The surface that the nanobody covered on bacterial methionine--tRNA ligase was a patch of strands and loops, with charged side chains interspersed among hydrophobic ones. Every structure here came from a model, and every effect on binding was predicted by evaluating those modelled interfaces, not measured.

Target sequence: MDTEHKDIQPEENVEEAAEAAEAKLPPRISYDDFAKLDIRIGTITAASIVEDADKLLKLTVDLGEGEQRQIVSGIREFFSDPNELVGKQCPFLANLEPRTIRGLESQGMILAIGRGDTFALLEPSLPVLSGTKVN

Starting nanobody: QVQLQESGGGLVQAGGSLRLSCAASGSVSSSYELTWYRQAPGKQREWVATMDFMFDTFYASSVEGRFTLSRDNAKNTVYLQMNSLKPEDTAVYYCNLEQKGKQYWGQGTQVTVSS

In silico complex, binder last:
Amino acid sequence: MDTEHKDIQPEENVEEAAEAAEAKLPPRISYDDFAKLDIRIGTITAASIVEDADKLLKLTVDLGEGEQRQIVSGIREFFSDPNELVGKQCPFLANLEPRTIRGLESQGMILAIGRGDTFALLEPSLPVLSGTKVN
Amino acid sequence: QVQLQESGGGLVQAGGSLRLSCAASGSVSSSYELTWYRQAPGKQREWVATMDFMFDTFYASSVEGRFTLSRDNAKNTVYLQMNSLKPEDTAVYYCNLEQKGKQYWGQGTQVTVSS
């Protein structure tokens, strides 16, 4: 029994699945596009809820710049006590254009695992200096 | 440039529902943030809800659980489904789109909730 005799069933199913998977993939980027990102390890030095909003925390983040940044993030529902975040090191996108949400300026974005029911912070396997570049 | 057109406002009785639309046209990025604001007569404009560029949604406490954002990327349109409406929701609703560091505003749509 050769592949031509059974080509229609297994080949068509594999091809259809591969086409569906490929259609869902985001476009590829060049290294030059990736190199535009400034991702650094920041240390969270303060965290508090944003009043009158359902999911926002206000983070104060040390990115090794002398002055600390305010970053507003939608991770409140995963931390019943925001003080749990103080002292954690996480990756941050440091060159995102500032945005205003709920009257607060946000000067970057925490990078985390979170979609639907799954949430996890990312952290370095060993402590590093605040502001250490991620490549 | 981007132009925004709100629609879907109107008069509804308390407890009713409306769906607002904010349709964006022109040079719309795939990475935009859309915010609904509202302003009642004699009051300051207040934030209602935001859908960010990663499609995460954030709501003011006064509307949480009653209002829901959704997006149709093919039409560059963001919807605000407003359920369990109260007279306090009466306002002109404005959408704001931010992309590439620039903000764009619609002209507003009136929502009136009668008791």

Residues were numbered sequentially along each chain, without an antibody numbering scheme. At the start, the nanobody's CDR2 and neighboring framework lay along the target loop from Asp52 to Lys55, while CDR1 and CDR3 reached target Arg99 and Glu97, respectively. Each round mutated the template, meaning the best nanobody so far.

Round 1 tested F55G in CDR2, where Phe55 had no lasting contact with the target. Predicted affinity was essentially unchanged, and the template stayed. Glycine made no steady contact either, suggesting that the ring had contributed little.

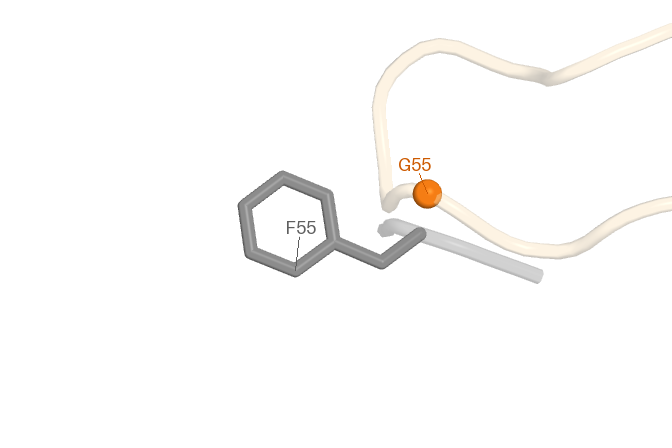
F55G, with no target residue near enough to draw; close-ups show the old side chain in gray, the new one in orange and target residues in blue. Dashes in these pictures mark polar contacts in a single prediction; the text follows the consensus of the predictions, so the two can differ.

Round 2 combined F58Y in CDR2 with K100H in CDR3. Phe58 rested against target Lys55, Leu56, Gly74 and Ile101, while Lys100 only grazed target Glu97. The pair outperformed the template in silico and replaced it. Tyr58 kept the same neighbors. His100 lay against Glu97 and hydrogen-bonded to it through its backbone, while the nanobody's Gly101 lost its bond to that residue. The closer CDR3 contact may have helped, but the mutations were not tested separately.

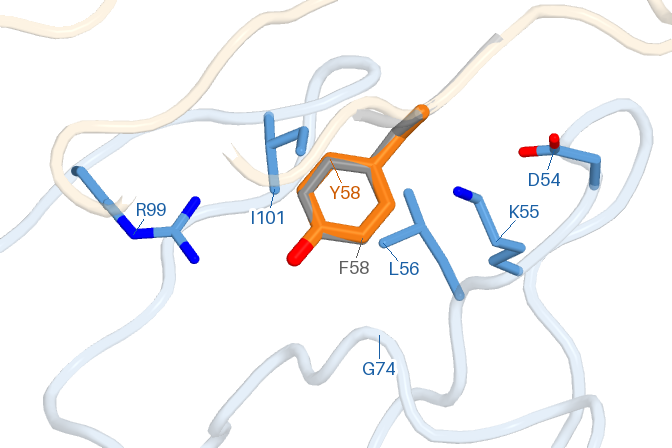
F58Y among target Lys55, Leu56, Gly74 and Ile101.

Round 3 made T57N at a CDR2 residue whose backbone hydrogen-bonded to target Lys55. Computed binding went down sharply, and the mutation was dropped. The variant could not be placed reliably on the target. A backbone bond need not depend on the side chain, so the contacts did not explain this; perhaps the branched threonine helped shape the strand.

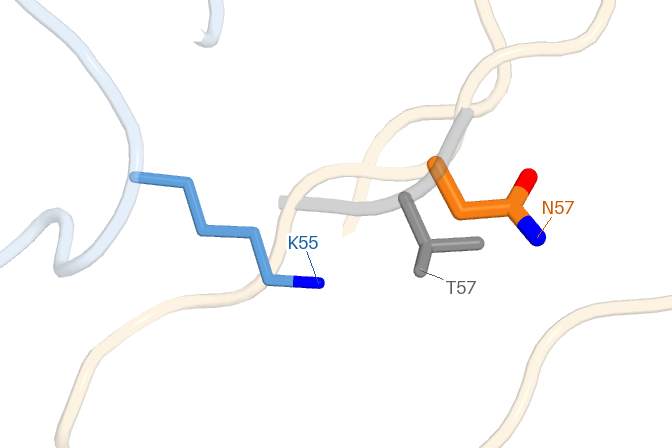
T57N beside target Lys55.

In round 4, F53A and Y58G were made together in CDR2. Phe53 leaned on target Leu96, Arg99 and Met109, and Tyr58 covered the patch around target Leu56. The calculation strongly disfavored the pair, leaving the template in place. No dependable complex emerged. Removing both rings probably cost much buried surface, though the share of each was unknown.

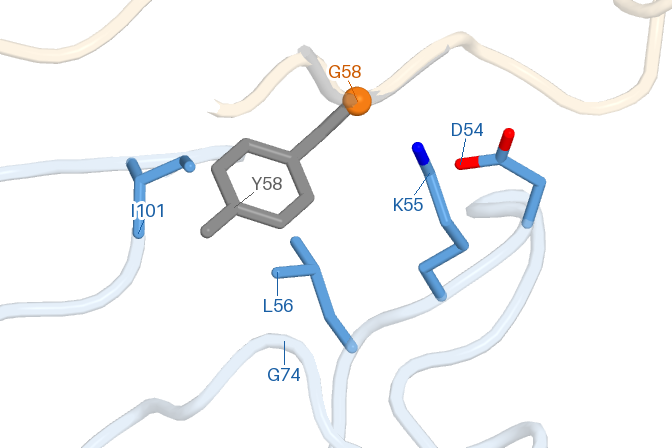
Y58G with target Lys55, Leu56, Gly74 and Ile101.

Round 5 paired Y58I with Y59K. Next to Tyr58 and its patch, Tyr59 lay against target Asp54 and held it through backbone hydrogen bonds. Predicted affinity was much lower, so neither mutation was kept. The binding mode became uncertain. Isoleucine may have been a poor substitute for a flat ring, although the lysine could also have been responsible.

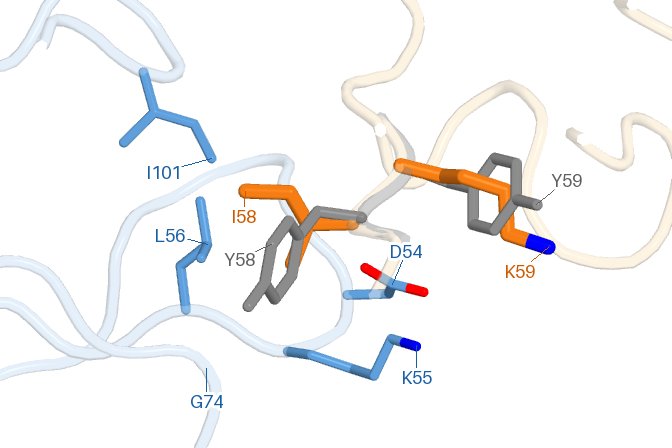
Y58I and Y59K near target Asp54, Lys55, Leu56 and Ile101.

Round 6 introduced D52W in CDR2, where the nanobody's Asp52 just brushed target Arg99. This variant underperformed badly in silico and was set aside. With no trustworthy structure, the cause was unclear; the bulky indole may not have suited the neighbors it had in this template.

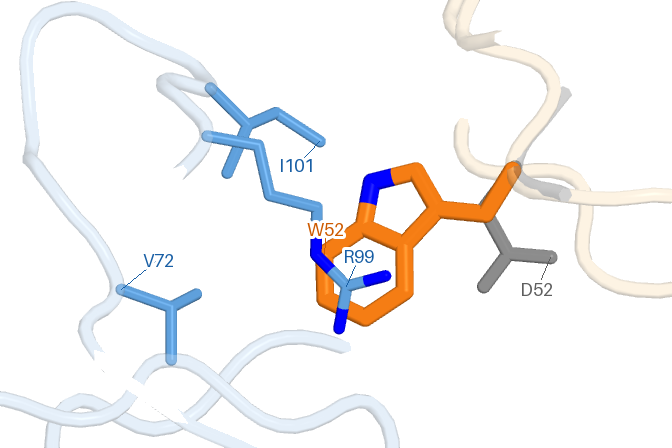
D52W near target Val72, Arg99 and Ile101.

Round 7 turned to CDR1 with E33N. Glu33 lay against target Arg99 and formed a salt bridge with it. Computed binding went up, and the variant became the template. Asn33 made only glancing contact with Arg99, while the nanobody's His100 gained a hydrogen bond to target Glu97. The salt bridge was evidently dispensable, and a shorter, neutral side chain possibly let CDR3 settle better.

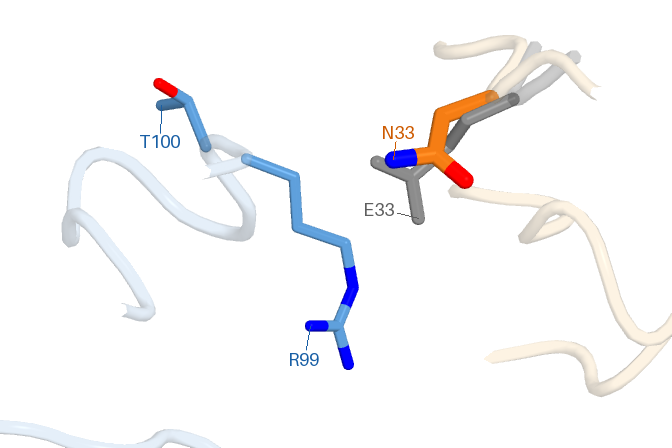
E33N beside target Arg99 and Thr100.

Round 8 brought T50I and D56N, both in CDR2. Thr50 touched target Ile101, and Asp56 had no consistent partner. The pair was expected to reduce affinity greatly and was discarded. The model found no convincing arrangement. Crowding at Ile101 or the loss of a negative charge near target Arg115 could each have contributed.

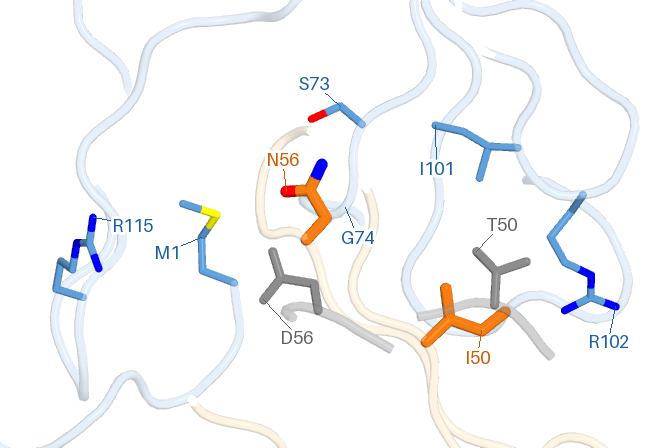
T50I and D56N with target Ile101, Arg102 and Arg115.

Round 9 tried Y58V alone, at the ring that met target Lys55, Leu56, Gly74 and Ile101. Predicted affinity was far lower, and the template was retained. The complex was no longer well defined. Valine was probably too short to span the patch, which suggested that hydrophobicity alone was insufficient here.

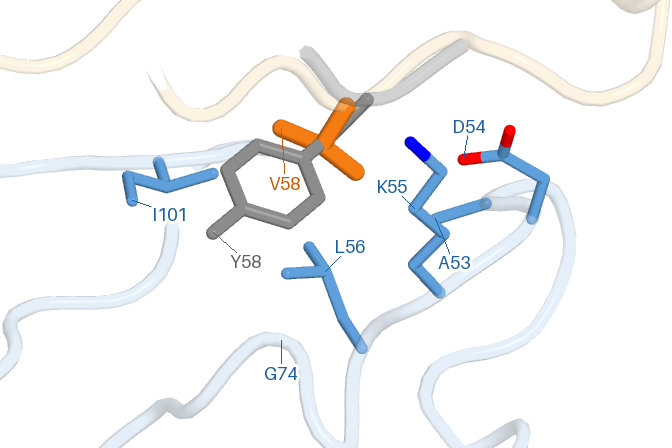
Y58V facing target Lys55, Leu56, Gly74 and Ile101.

Round 10 combined D56E, at a residue still without a steady contact, with Y59N, at the residue bound to target Asp54. The calculation rated the variant about level with the template, which stayed. Glu56 reached target Arg115 and formed a salt bridge. Asn59 preserved the backbone bonds to Asp54 and traded ring packing for a further hydrogen bond. Gains and losses may have cancelled, but the backbone pairing did not appear to require tyrosine.

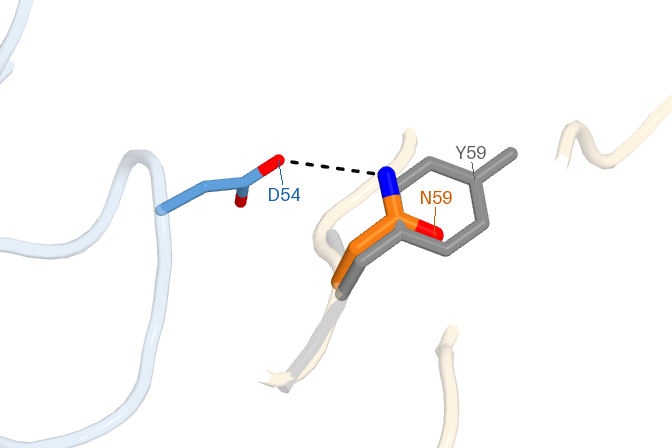
Y59N beside target Asp54.

In round 11, T50Q was joined by E98L in CDR3. Thr50 adjoined target Ile101, while Glu98 lay along target Arg99 and hydrogen-bonded to the backbone of target Thr100. Computed binding fell steeply, and both mutations were dropped. No reliable placement was obtained. A leucine side chain could not make that hydrogen bond, and glutamine may have been too long for position 50; either might account for the loss.

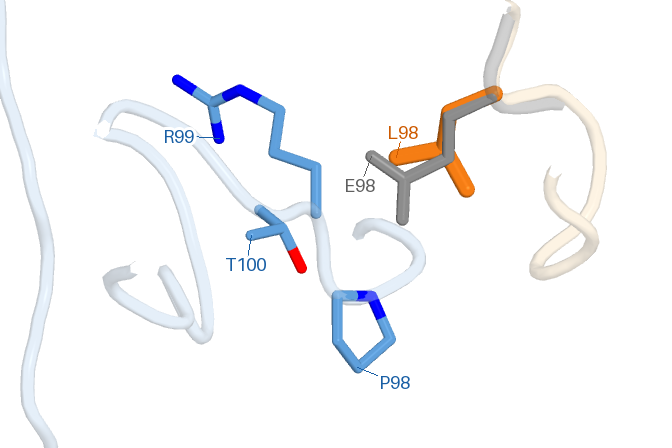
E98L with target Pro98, Arg99 and Thr100.

Round 12 made D52W and Y58F together. The nanobody's Asp52 now had no stable contact, and Tyr58 occupied its usual patch. The variant was favored by the calculation and became the template. Trp52 nestled against target Val72, Arg99, Ile101 and Ser106, and Phe58 kept the tyrosine's contacts. Elsewhere, Asn33 closed on target Arg99, framework Trp47 reached target Ile101, and Glu98 gained a hydrogen bond to target Thr100, while Phe53 left target Met109. Burying the indole plausibly helped. Since D52W had fared so poorly in round 6, any benefit seemed to depend on Asn33, Phe58 or both.

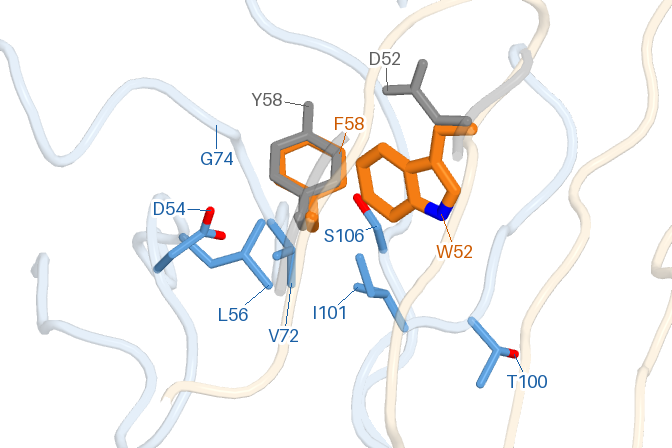
Y58F and D52W among target Leu56, Val72, Gly74, Ile101 and Ser106.

Round 13 tested W52L at the indole touching target Val72, Arg99, Ile101 and Ser106. The variant fell far below the template in silico and was not kept. Its position on the target was unresolved. Leucine presumably lacked the breadth to cover what tryptophan had covered in this setting.

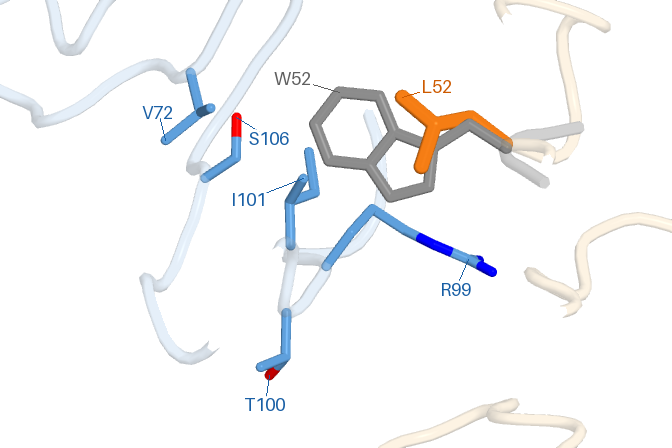
W52L facing target Val72, Arg99, Ile101 and Ser106.

Round 14 paired Y59G with E98S. Tyr59 was bonded to target Asp54, and Glu98 contacted target Arg99 and hydrogen-bonded to target Thr100. Predicted affinity was much lower, so the template stood. No credible complex was produced. Glycine might have loosened the paired backbone, and serine might have fallen short of Thr100, but these effects could not be separated.

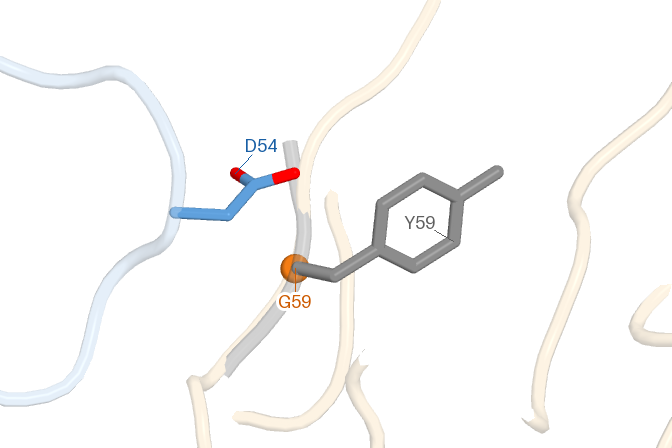
Y59G beside target Asp54.

Round 15 made F53D, where the ring lay against target Leu96 and Arg99. The mutation was expected to enhance affinity and was carried into the template. Asp53 gave up that packing and formed a salt bridge with Arg99. With the nanobody's acids at positions 33 and 52 gone, the arginine may have been better served by a charged partner than by a ring.

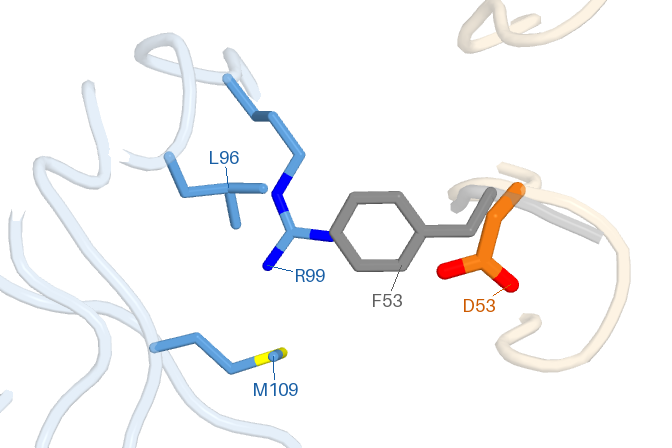
F53D near target Leu96, Arg99 and Met109.

Round 16 introduced F58E at the ring covering target Lys55, Leu56, Gly74 and Ile101. The calculation heavily disfavored it, and Phe58 stayed. The variant had no well-supported binding mode. Despite the nearby lysine, a carboxylate was probably costly to bury against this largely nonpolar patch.

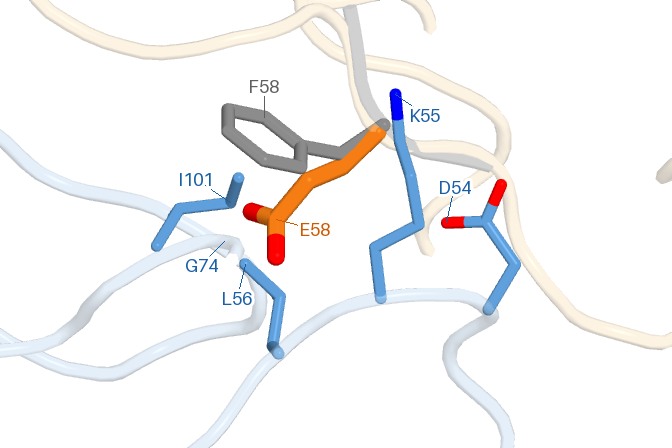
F58E among target Lys55, Leu56, Gly74 and Ile101.

Round 17 combined F58M, at the same patch, with H100I, where His100 hydrogen-bonded to target Glu97. Computed binding dropped a long way, and the template was unchanged. The model could not settle on an interface. Flexible methionine lacked a flat ring and isoleucine lacked a polar side chain, so either may have mattered.

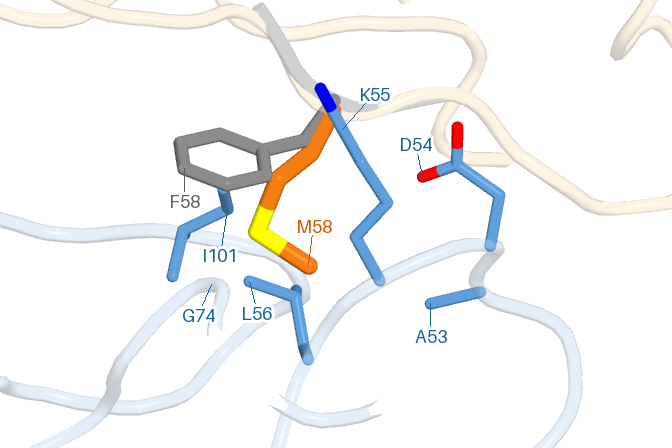
F58M with target Lys55, Leu56, Gly74 and Ile101.

The best design was the one from round 15, carrying E33N, D52W, F53D and K100H, with position 58 back at phenylalanine. Its predicted affinity was far higher than that of the starting nanobody, and its interface was modelled with confidence.

Final nanobody: QVQLQESGGGLVQAGGSLRLSCAASGSVSSSYNLTWYRQAPGKQREWVATMWDMFDTFYASSVEGRFTLSRDNAKNTVYLQMNSLKPEDTAVYYCNLEQHGKQYWGQGTQVTVSS

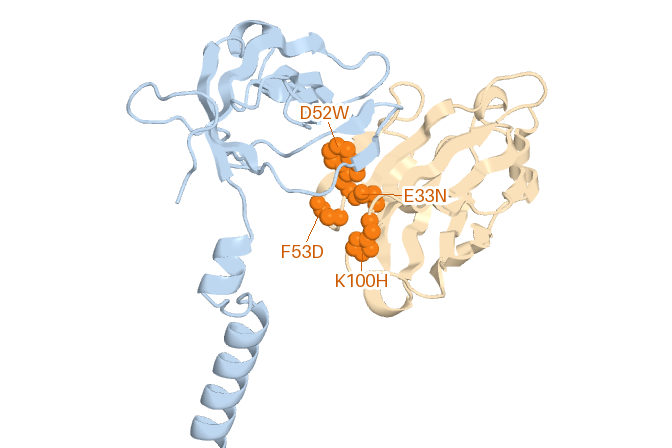
The final complex, with the target in pale blue, the nanobody in pale orange and side chains that differ from the start as orange spheres.

Overall, the predictions favored a nonpolar core around target Ile101, formed by the nanobody's Trp47, Thr50, Trp52 and Phe58. Position 58 called for an aromatic ring, either phenylalanine or tyrosine. Tryptophan at 52, which also hydrogen-bonded to the backbone of target Thr100 in the final model, was favored only alongside Asn33 and Phe58.

Around that core, the preferred design was polar. It had neutral Asn33 and acidic Asp53 at target Arg99, Asp56 in a salt bridge with target Arg115, Glu98 at target Thr100, and His100 at target Glu97. The backbones of Thr57, Tyr59 and framework Ser61 held the target loop from Asp52 to Lys55.

The calculations argued against nonaromatic residues at 58, leucine in place of Trp52, and asparagine at 57. They also suggested leaving Thr50 and Glu98 alone, although those positions were changed only in pairs. An added salt bridge did not by itself guarantee higher predicted affinity; its value appeared to depend on its position and neighbors.